# Reading a minibinder interface, substitution by substitution

Our target is a lysozyme inhibitor LprI-like N-terminal domain-containing protein from Alphaproteobacteria.

Target sequence: MRALALALMAAFPTAALSDPVGECGGGSQVEIADCLALQEDAAEQSMQTILGFARASAAELDEITERSVALPALEAAQTAWETYRAAQCDFIGSTYGGGSGTGIAIRSCRIELTRARETELRHTIR

Starting binder: SLQELLYQLFDAVGRGAVTQAAVDRIESLIRAIAAEPLSDLDRKKLEAKTEIFEKQKRGYEARQQ

Here is the predicted structure of the unmutated complex.
């Protein structure tokens, strides 16, 4: 319940949930849309940087083990994840029935999934 | 710990420098991490994230003018 969750969310402000719109610090719809575009770029660039380290880690393991397994598996997983992100965020957008807020919902979905992907990839780096 | 600071830096840079508070937080994290003894890998991670942040900061400053 939102009223009860607000009291609980005050106890866990930034660690529990941080949605992209809320992070923009308020503003008009145009300002929020511009901020979301910057957040999406940031999330993408940040994930791509960590993916680069994950690739290097996987390639090193394959060289050490003399098995070409980890790097191809990472590339396949990343491709599948990109496909999943597109489909999931299209689904989330469709729940708006063509109404206002659809674009914000799609972009927020992409931002959140991209941030989560970076965290997943970070755990694979040694 | 160093690994917690690195995680916080990665998280903050990934959210983007869209407010002054975000800029200030990222700069504080970079300073704290740079004060630690860093392995070669952790140094490379810090450098990569710092480069992304500096681009974000330049964009942020341009929008304030």
């Amino acid at each position: 319940m939102r009223a009860l969750a607000l009291a609980l969310m005050a106890a866990f402000p930034t660690a529990a949930l941080s949605d992209p719109v809320g992070e923009c610090g308020g503003g008009s719809q145009v300002e929020i849309a511009d901020c979301l575009a910057l957040q999406e770029d940031a999330a993408e660039q940040s994930m791509q940087t960590i993916l680069g380290f994950a690739r290097a880690s996987a390639a090193e393991l394959d060289e050490i083990t003399e098995r070409s397994v980890a790097l191809p598996a990472l590339e396949a997983a990343q491709t599948a994840w990109e496909t999943y992100r597109a489909a999931q965020c299209d689904f989330i957008g469709s729940t708006y029935g063509g109404g206002s807020g659809t674009g914000i919902a799609i972009r927020s979905c992409r931002i959140e999934l991209t941030r989560a992907r970076e965290t997943e990839l970070r755990h694979t780096i040694r | 710990s160093l690994q917690e600071l690195l995680y916080q830096l990665f998280d903050a840079v990934g959210r983007g420098a869209v407010t002054q508070a975000a800029v200030d937080r990222i700069e504080s994290l970079i300073r704290a991490i740079a004060a630690e003894p860093l392995s070669d890998l952790d140094r490379k991670k810090l450098e990569a994230k710092t480069e992304i942040f500096e681009k974000q900061k330049r964009g942020y400053e341009a929008r304030q003018q």

Every structure and every effect on binding here is computed rather than measured.

## Trial 1

We begin with Q to M at position 56, in the binder's third helix, where glutamine grazes the target's A42. With methionine, the predicted association is strongly disfavored relative to the starting binder, which remains our working design. No reliable pose emerges, and so faint a contact does not explain why.

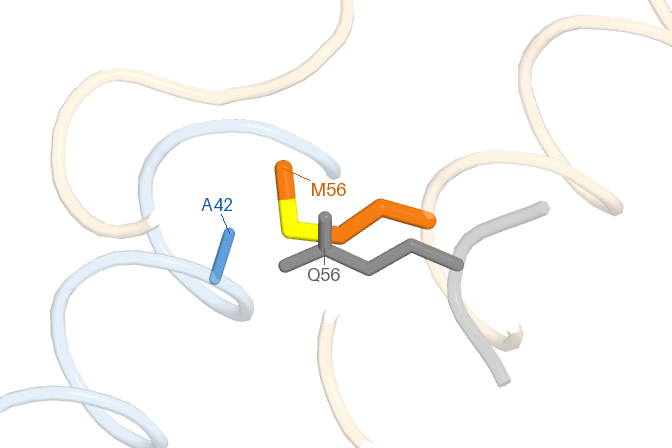
Q to M at position 56 beside the target's A42, with the old side chain gray, the new one orange and target residues blue. Dashes in these pictures mark polar contacts in a single prediction; the text goes by what most predictions agree on, which may be fewer bonds.

## Trial 2

Next is F to M at position 10, in the first helix, where the ring rests against the target's I50 and R122. Predicted binding is much lower, so we keep phenylalanine. Methionine retains both neighbors and reaches the target's E118. Its flexibility may be costly, but the contacts offer no clear explanation.

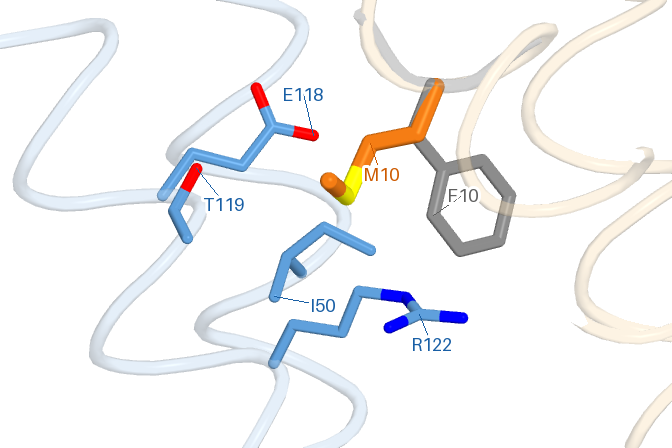
F to M at position 10, with the target's I50, E118, T119 and R122.

## Trial 3

Now take I to Y at position 52, a third-helix residue lying against the target's T49. This substitution is likely very detrimental to binding, and we drop it. Tyrosine leaves T49 for the target's A42 and Q45 and hydrogen bonds to the backbone of D41. The ring may be too large for isoleucine's place.

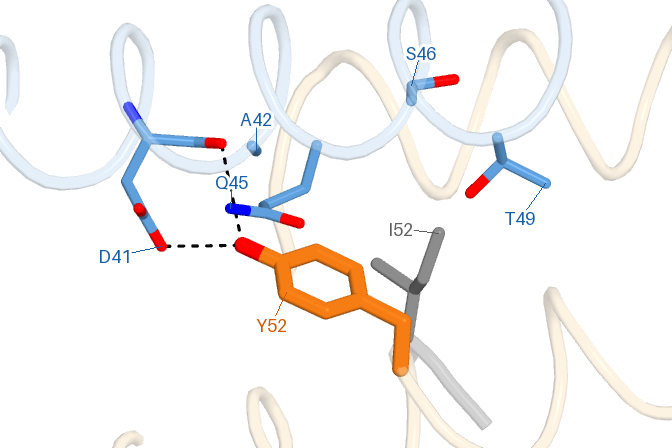
I to Y at position 52, with the target's D41, A42, Q45, S46 and T49.

## Trial 4

We try K to W at position 44, where the third helix leans on the target's F53. The modelled association is strongly disfavored, and lysine stays. With no dependable pose, we can only suspect that rigid tryptophan fits poorly where a flexible chain lay.

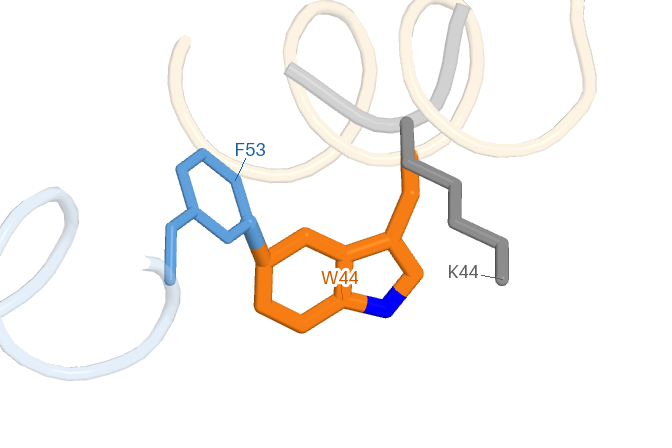
K to W at position 44, with the target's F53.

## Trial 5

Near the binder's end comes R to F at position 63, where arginine touches the target's L38. Predicted binding falls sharply, so arginine remains. Phenylalanine makes no lasting target contact, although the binder's I52 picks up the target's Q45. Arginine's reach may be what matters.

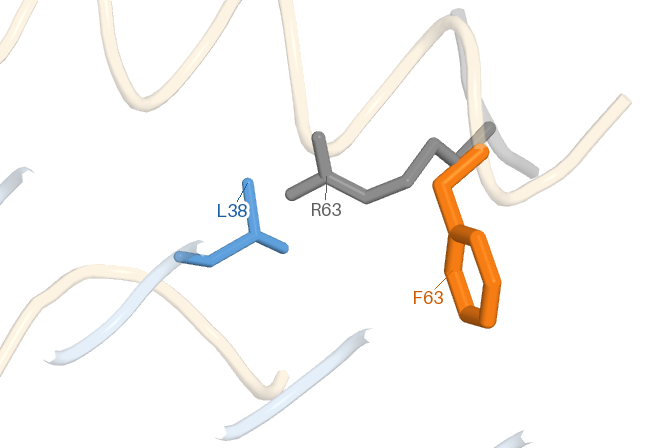
R to F at position 63, with the target's L38.

## Trial 6

We revisit the isoleucine against the target's T49, with I to E at position 52. This is likely detrimental to binding, and we set it aside. Glutamate hydrogen bonds to T49 and contacts the target's Q45, but the binder's K49 loses the target's I50 and its bond to the S46 backbone. Taken with tyrosine, this suggests a preference for a compact, nonpolar side chain.

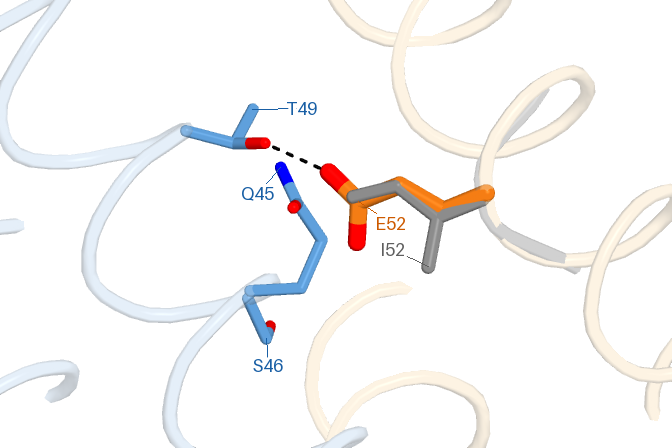
I to E at position 52, with the target's Q45, S46 and T49.

## Trial 7

Consider A to G at position 48, where a third-helix methyl group meets the target's F53. The predicted association is disfavored relative to the working design, so alanine stays. Glycine has no stable target contact, and the binder's I52 shifts from the target's T49 to Q45. The methyl probably fills useful space, and glycine may also loosen the helix.

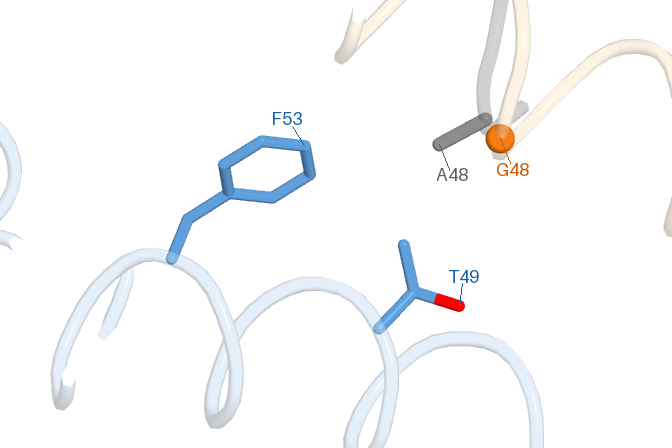
A to G at position 48, with the target's T49 and F53.

## Trial 8

In the first helix we try V to S at position 13, which brushes the target's A42 and S46. Computed binding is much lower, and we retain valine. Serine brushes the same residues, but the binder's K49 loses its hydrogen bond to the target's S46 backbone. Perhaps valine helps position the binder's own helices.

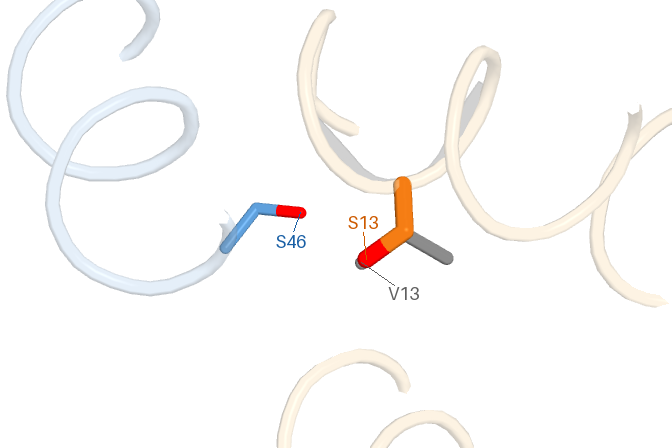
V to S at position 13, with the target's S46.

## Trial 9

Here we combine V to L at position 13 with G to S at position 14. Valine skims the target's A42 and S46, while glycine hydrogen bonds to the target's A43, backbone to backbone. The pair is likely very detrimental to binding and is discarded. Those contacts all survive. Crowding is plausible, but we cannot assign it to either substitution.

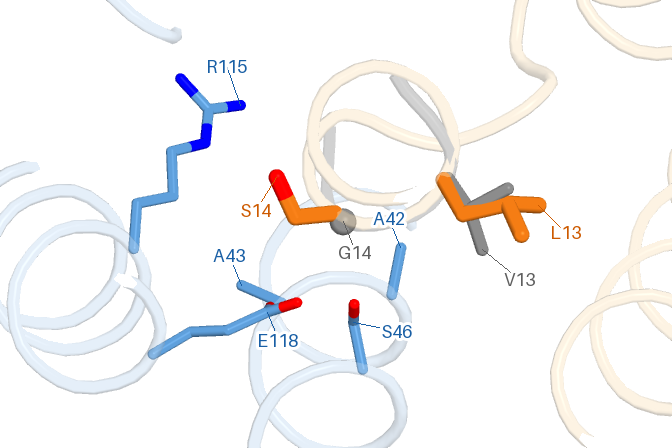
V to L at position 13 and G to S at position 14, with the target's A42, A43, S46, R115 and E118.

## Trial 10

Our next pair, in the third helix, is K to A at position 45 and K to R at position 49. On the target, the first lysine touches F53; the second hydrogen bonds to S46, contacts I50 and forms a salt bridge with E118. The modelled association is strongly disfavored, so both lysines stay. No trustworthy pose forms, leaving the cause unresolved.

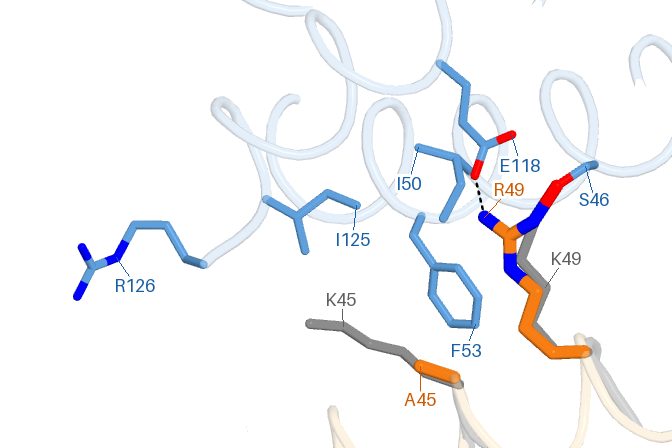
K to A at position 45 and K to R at position 49, with the target's S46, I50, F53, E118, I125 and R126.

## Trial 11

Now we make K to L at position 45, again beside the target's F53. Predicted binding is higher, and this becomes the working design. Leucine keeps the F53 contact, while the binder's L41 gains the target's I125 and R126. An uncharged side chain probably suits the aromatic ring better and lets the helix settle.

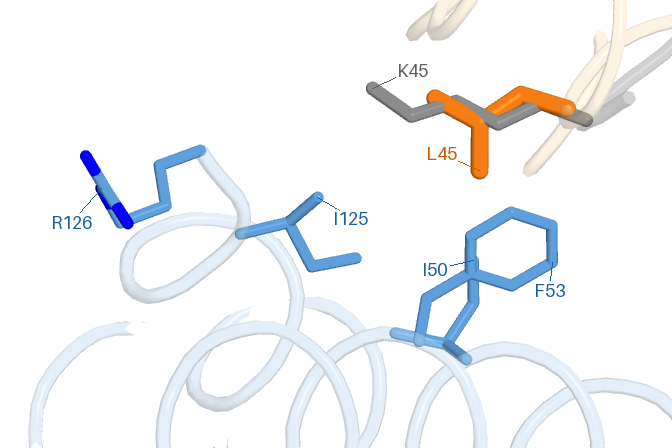
K to L at position 45, with the target's I50, F53, I125 and R126.

## Trial 12

We pair V to T at position 13 with R to G at position 15. Valine lightly touches the target's A42 and S46. Arginine forms a salt bridge with the target's E23 and lies against its R115, despite their like charges. Together, the substitutions are likely very detrimental to binding, and neither is kept.

The salt bridge disappears, and the binder's G14 trades its hydrogen bond with the target's A43 for one with R115. The binder's V18 also loses the target's L38, and its K49 loses the S46 backbone bond. Either substitution could be unsettling the interface.

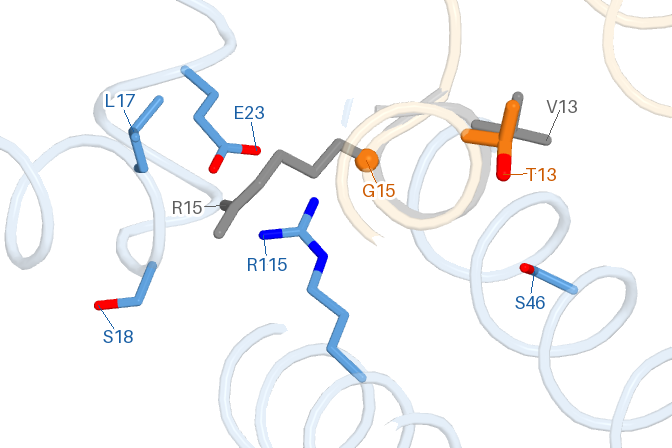
V to T at position 13 and R to G at position 15, with the target's L17, S18, E23, S46 and R115.

## Trial 13

Take V to Q at position 18, in a binder loop, with K to F at position 49. Valine contacts the target's C35 and L38; lysine engages the target's S46, I50 and E118. The predicted association is favored over the working design, and we carry both forward.

Glutamine keeps valine's contacts and adds a hydrogen bond to the C35 backbone. Phenylalanine gives up lysine's polar bonds to cover the target's S46, T49 and I50, while the binder's I52 gains the target's Q45. Broader packing may outweigh the lost salt bridge, though neither substitution is tested alone.

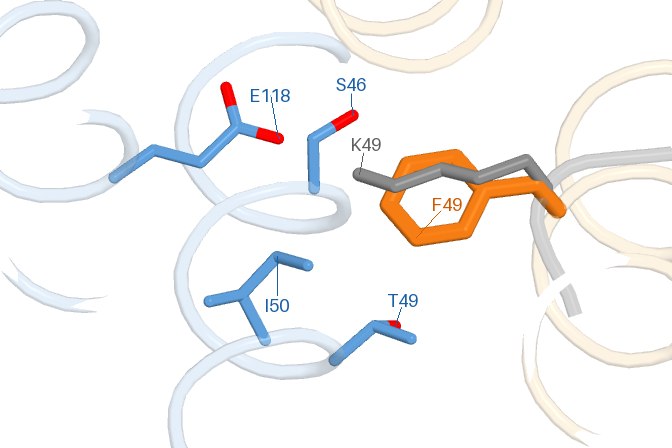
K to F at position 49, with the target's S46, T49, I50 and E118.

## Trial 14

Next come F to K at position 10 and Q to W at position 18. Phenylalanine sits on the target's I50 and R122; glutamine holds the target's C35 and L38. Computed binding is lower, so the working design stands. Lysine loses I50 and puts positive charge beside R122. Tryptophan touches C35 and the target's E23, but loses L38 and the hydrogen bond. Either could be costly.

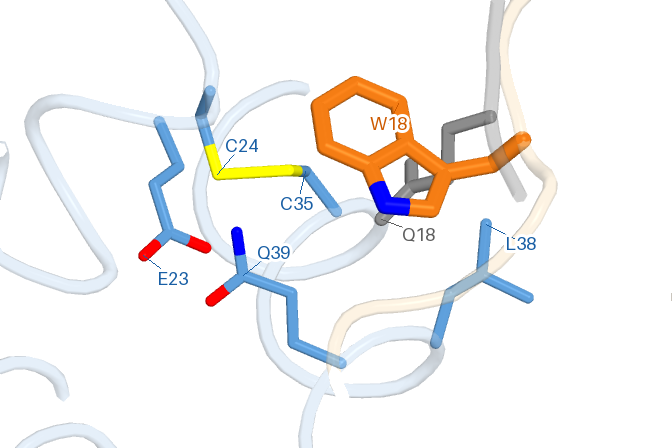
Q to W at position 18, with the target's E23, C24, C35, L38 and Q39.

## Trial 15

We try L to M at position 45, against the target's F53. This is likely neutral for binding, and leucine stays. Methionine makes the same contact, suggesting that nonpolar surface matters here more than exact shape.

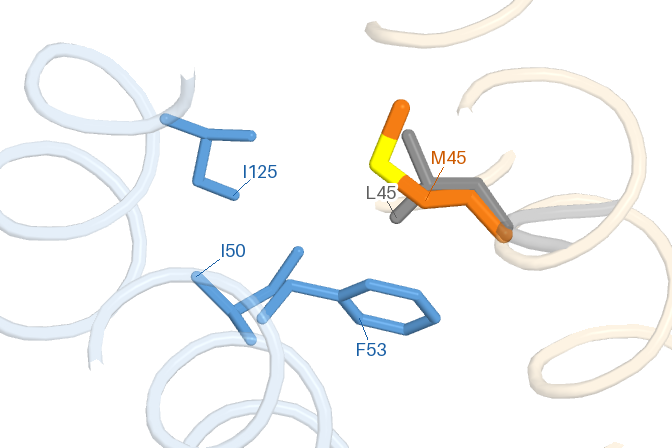
L to M at position 45, with the target's I50, F53 and I125.

## Trial 16

Now we combine Q to V at position 18, beside the target's C35 and L38, with L to Y at position 45, beside its F53. The predicted association is on par with the working design, which we keep.

Valine retains the packing without the hydrogen bond. Tyrosine contacts F53 and the target's I125, bonding to the latter's backbone. The binder's D42 gains a salt bridge with the target's R126, while its L41 loses F53, I125 and R126. Gains and losses may cancel.

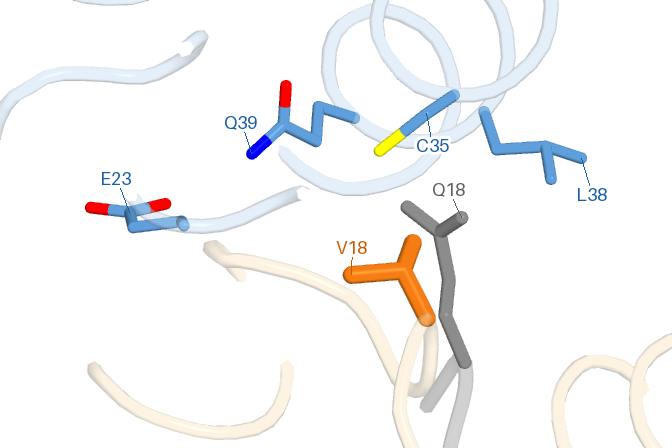
Q to V at position 18, with the target's E23, C35, L38 and Q39.

## Trial 17

We turn to V in place of F at position 10, where the ring meets the target's I50 and R122. Predicted binding holds steady, and phenylalanine remains. Valine keeps I50 and exchanges R122 for the target's E118, so a ring appears dispensable in this design.

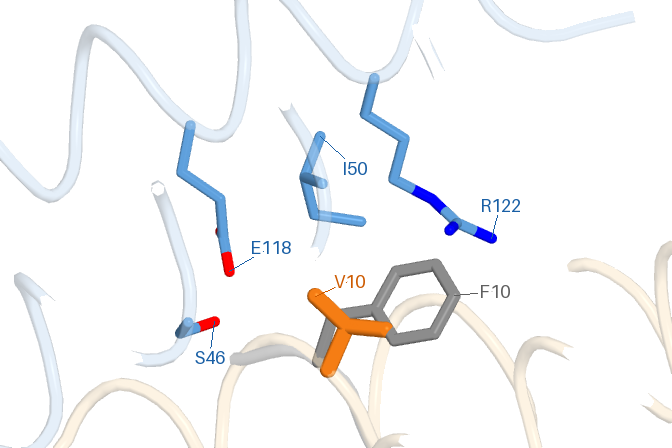
F to V at position 10, with the target's S46, I50, E118 and R122.

## Trial 18

Consider L to D at position 41 with F to Y at position 49, both in the third helix. Leucine touches the target's F53, I125 and R126; phenylalanine covers its S46, T49 and I50. The pair is likely neutral for binding and is not adopted.

Aspartate only grazes F53, but tyrosine preserves the ring's packing and hydrogen bonds to S46. The binder's D42 pairs with the target's R126, and its L45 reaches I125, possibly compensating.

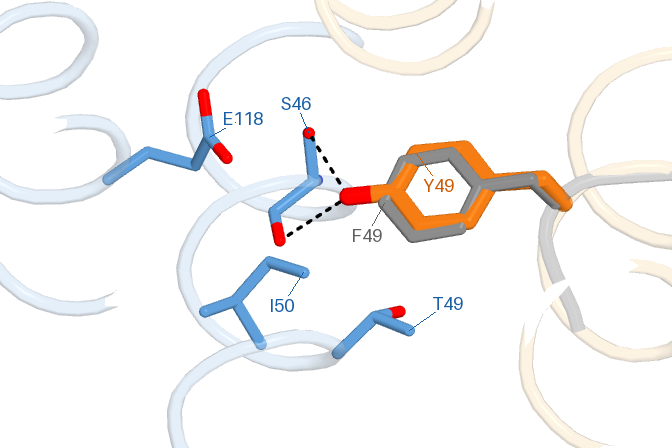
F to Y at position 49, with the target's S46, T49, I50 and E118.

## Trial 19

We make F to L at position 10, again starting from contacts with the target's I50 and R122. The modelled association matches the working design, so phenylalanine stays. Leucine retains only R122. Branched nonpolar residues seem acceptable here; methionine's poor showing came in an earlier design and remains unexplained.

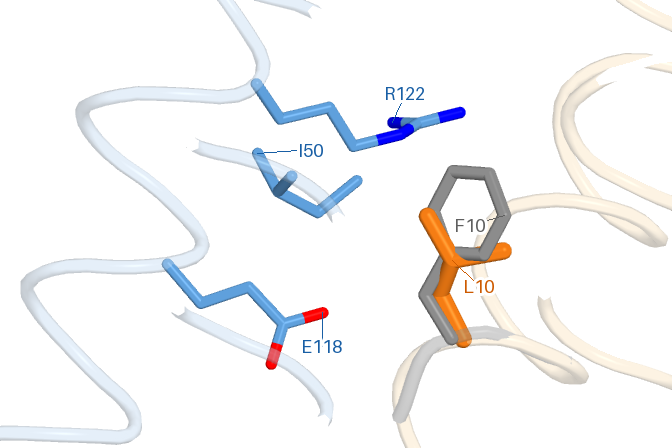
F to L at position 10, with the target's I50, E118 and R122.

## What this target wants

Our best design comes from trial 13 and carries V to Q at position 18, K to L at position 45 and K to F at position 49. Its interface is confidently modelled, and its predicted binding is far better than at the start.

Final binder: SLQELLYQLFDAVGRGAQTQAAVDRIESLIRAIAAEPLSDLDRKLLEAFTEIFEKQKRGYEARQQ

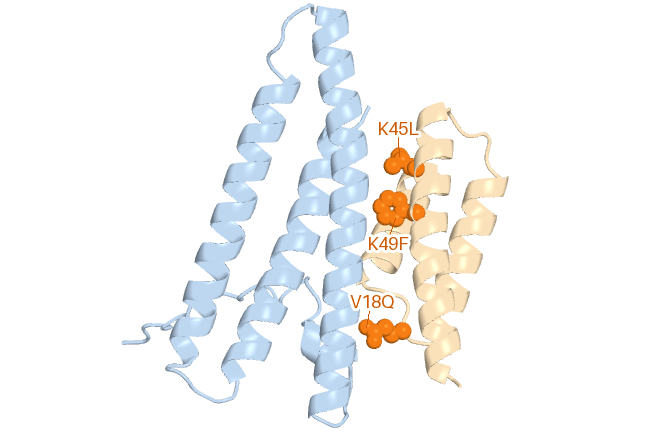
The whole final complex, with the target pale blue, the binder pale orange and side chains that differ from the start as orange spheres.

The predictions favor a largely nonpolar third helix. Around the target's F53, they favor the binder's K44 and A48, with leucine or methionine at position 45. Binder position 49 suits an aromatic ring over the target's S46, T49 and I50, and position 52 suits isoleucine. At binder position 18, glutamine or valine can cover the target's C35 and L38.

In the first helix, they favor phenylalanine, valine or leucine at position 10, near the target's I50 and R122, and keeping V13. The best design also has G14 bonded to the target's A43 and S46, and salt bridges from D11 and R15 to the target's R122 and E23, respectively, though none of these is tested alone.

The predictions argue against methionine at binder positions 10 and 56, serine at 13, tryptophan at 44, glycine at 48, tyrosine or glutamate at 52, and phenylalanine at 63. They favor nonpolar surface where it fits the target, rather than added bulk or hydrogen bonds for their own sake.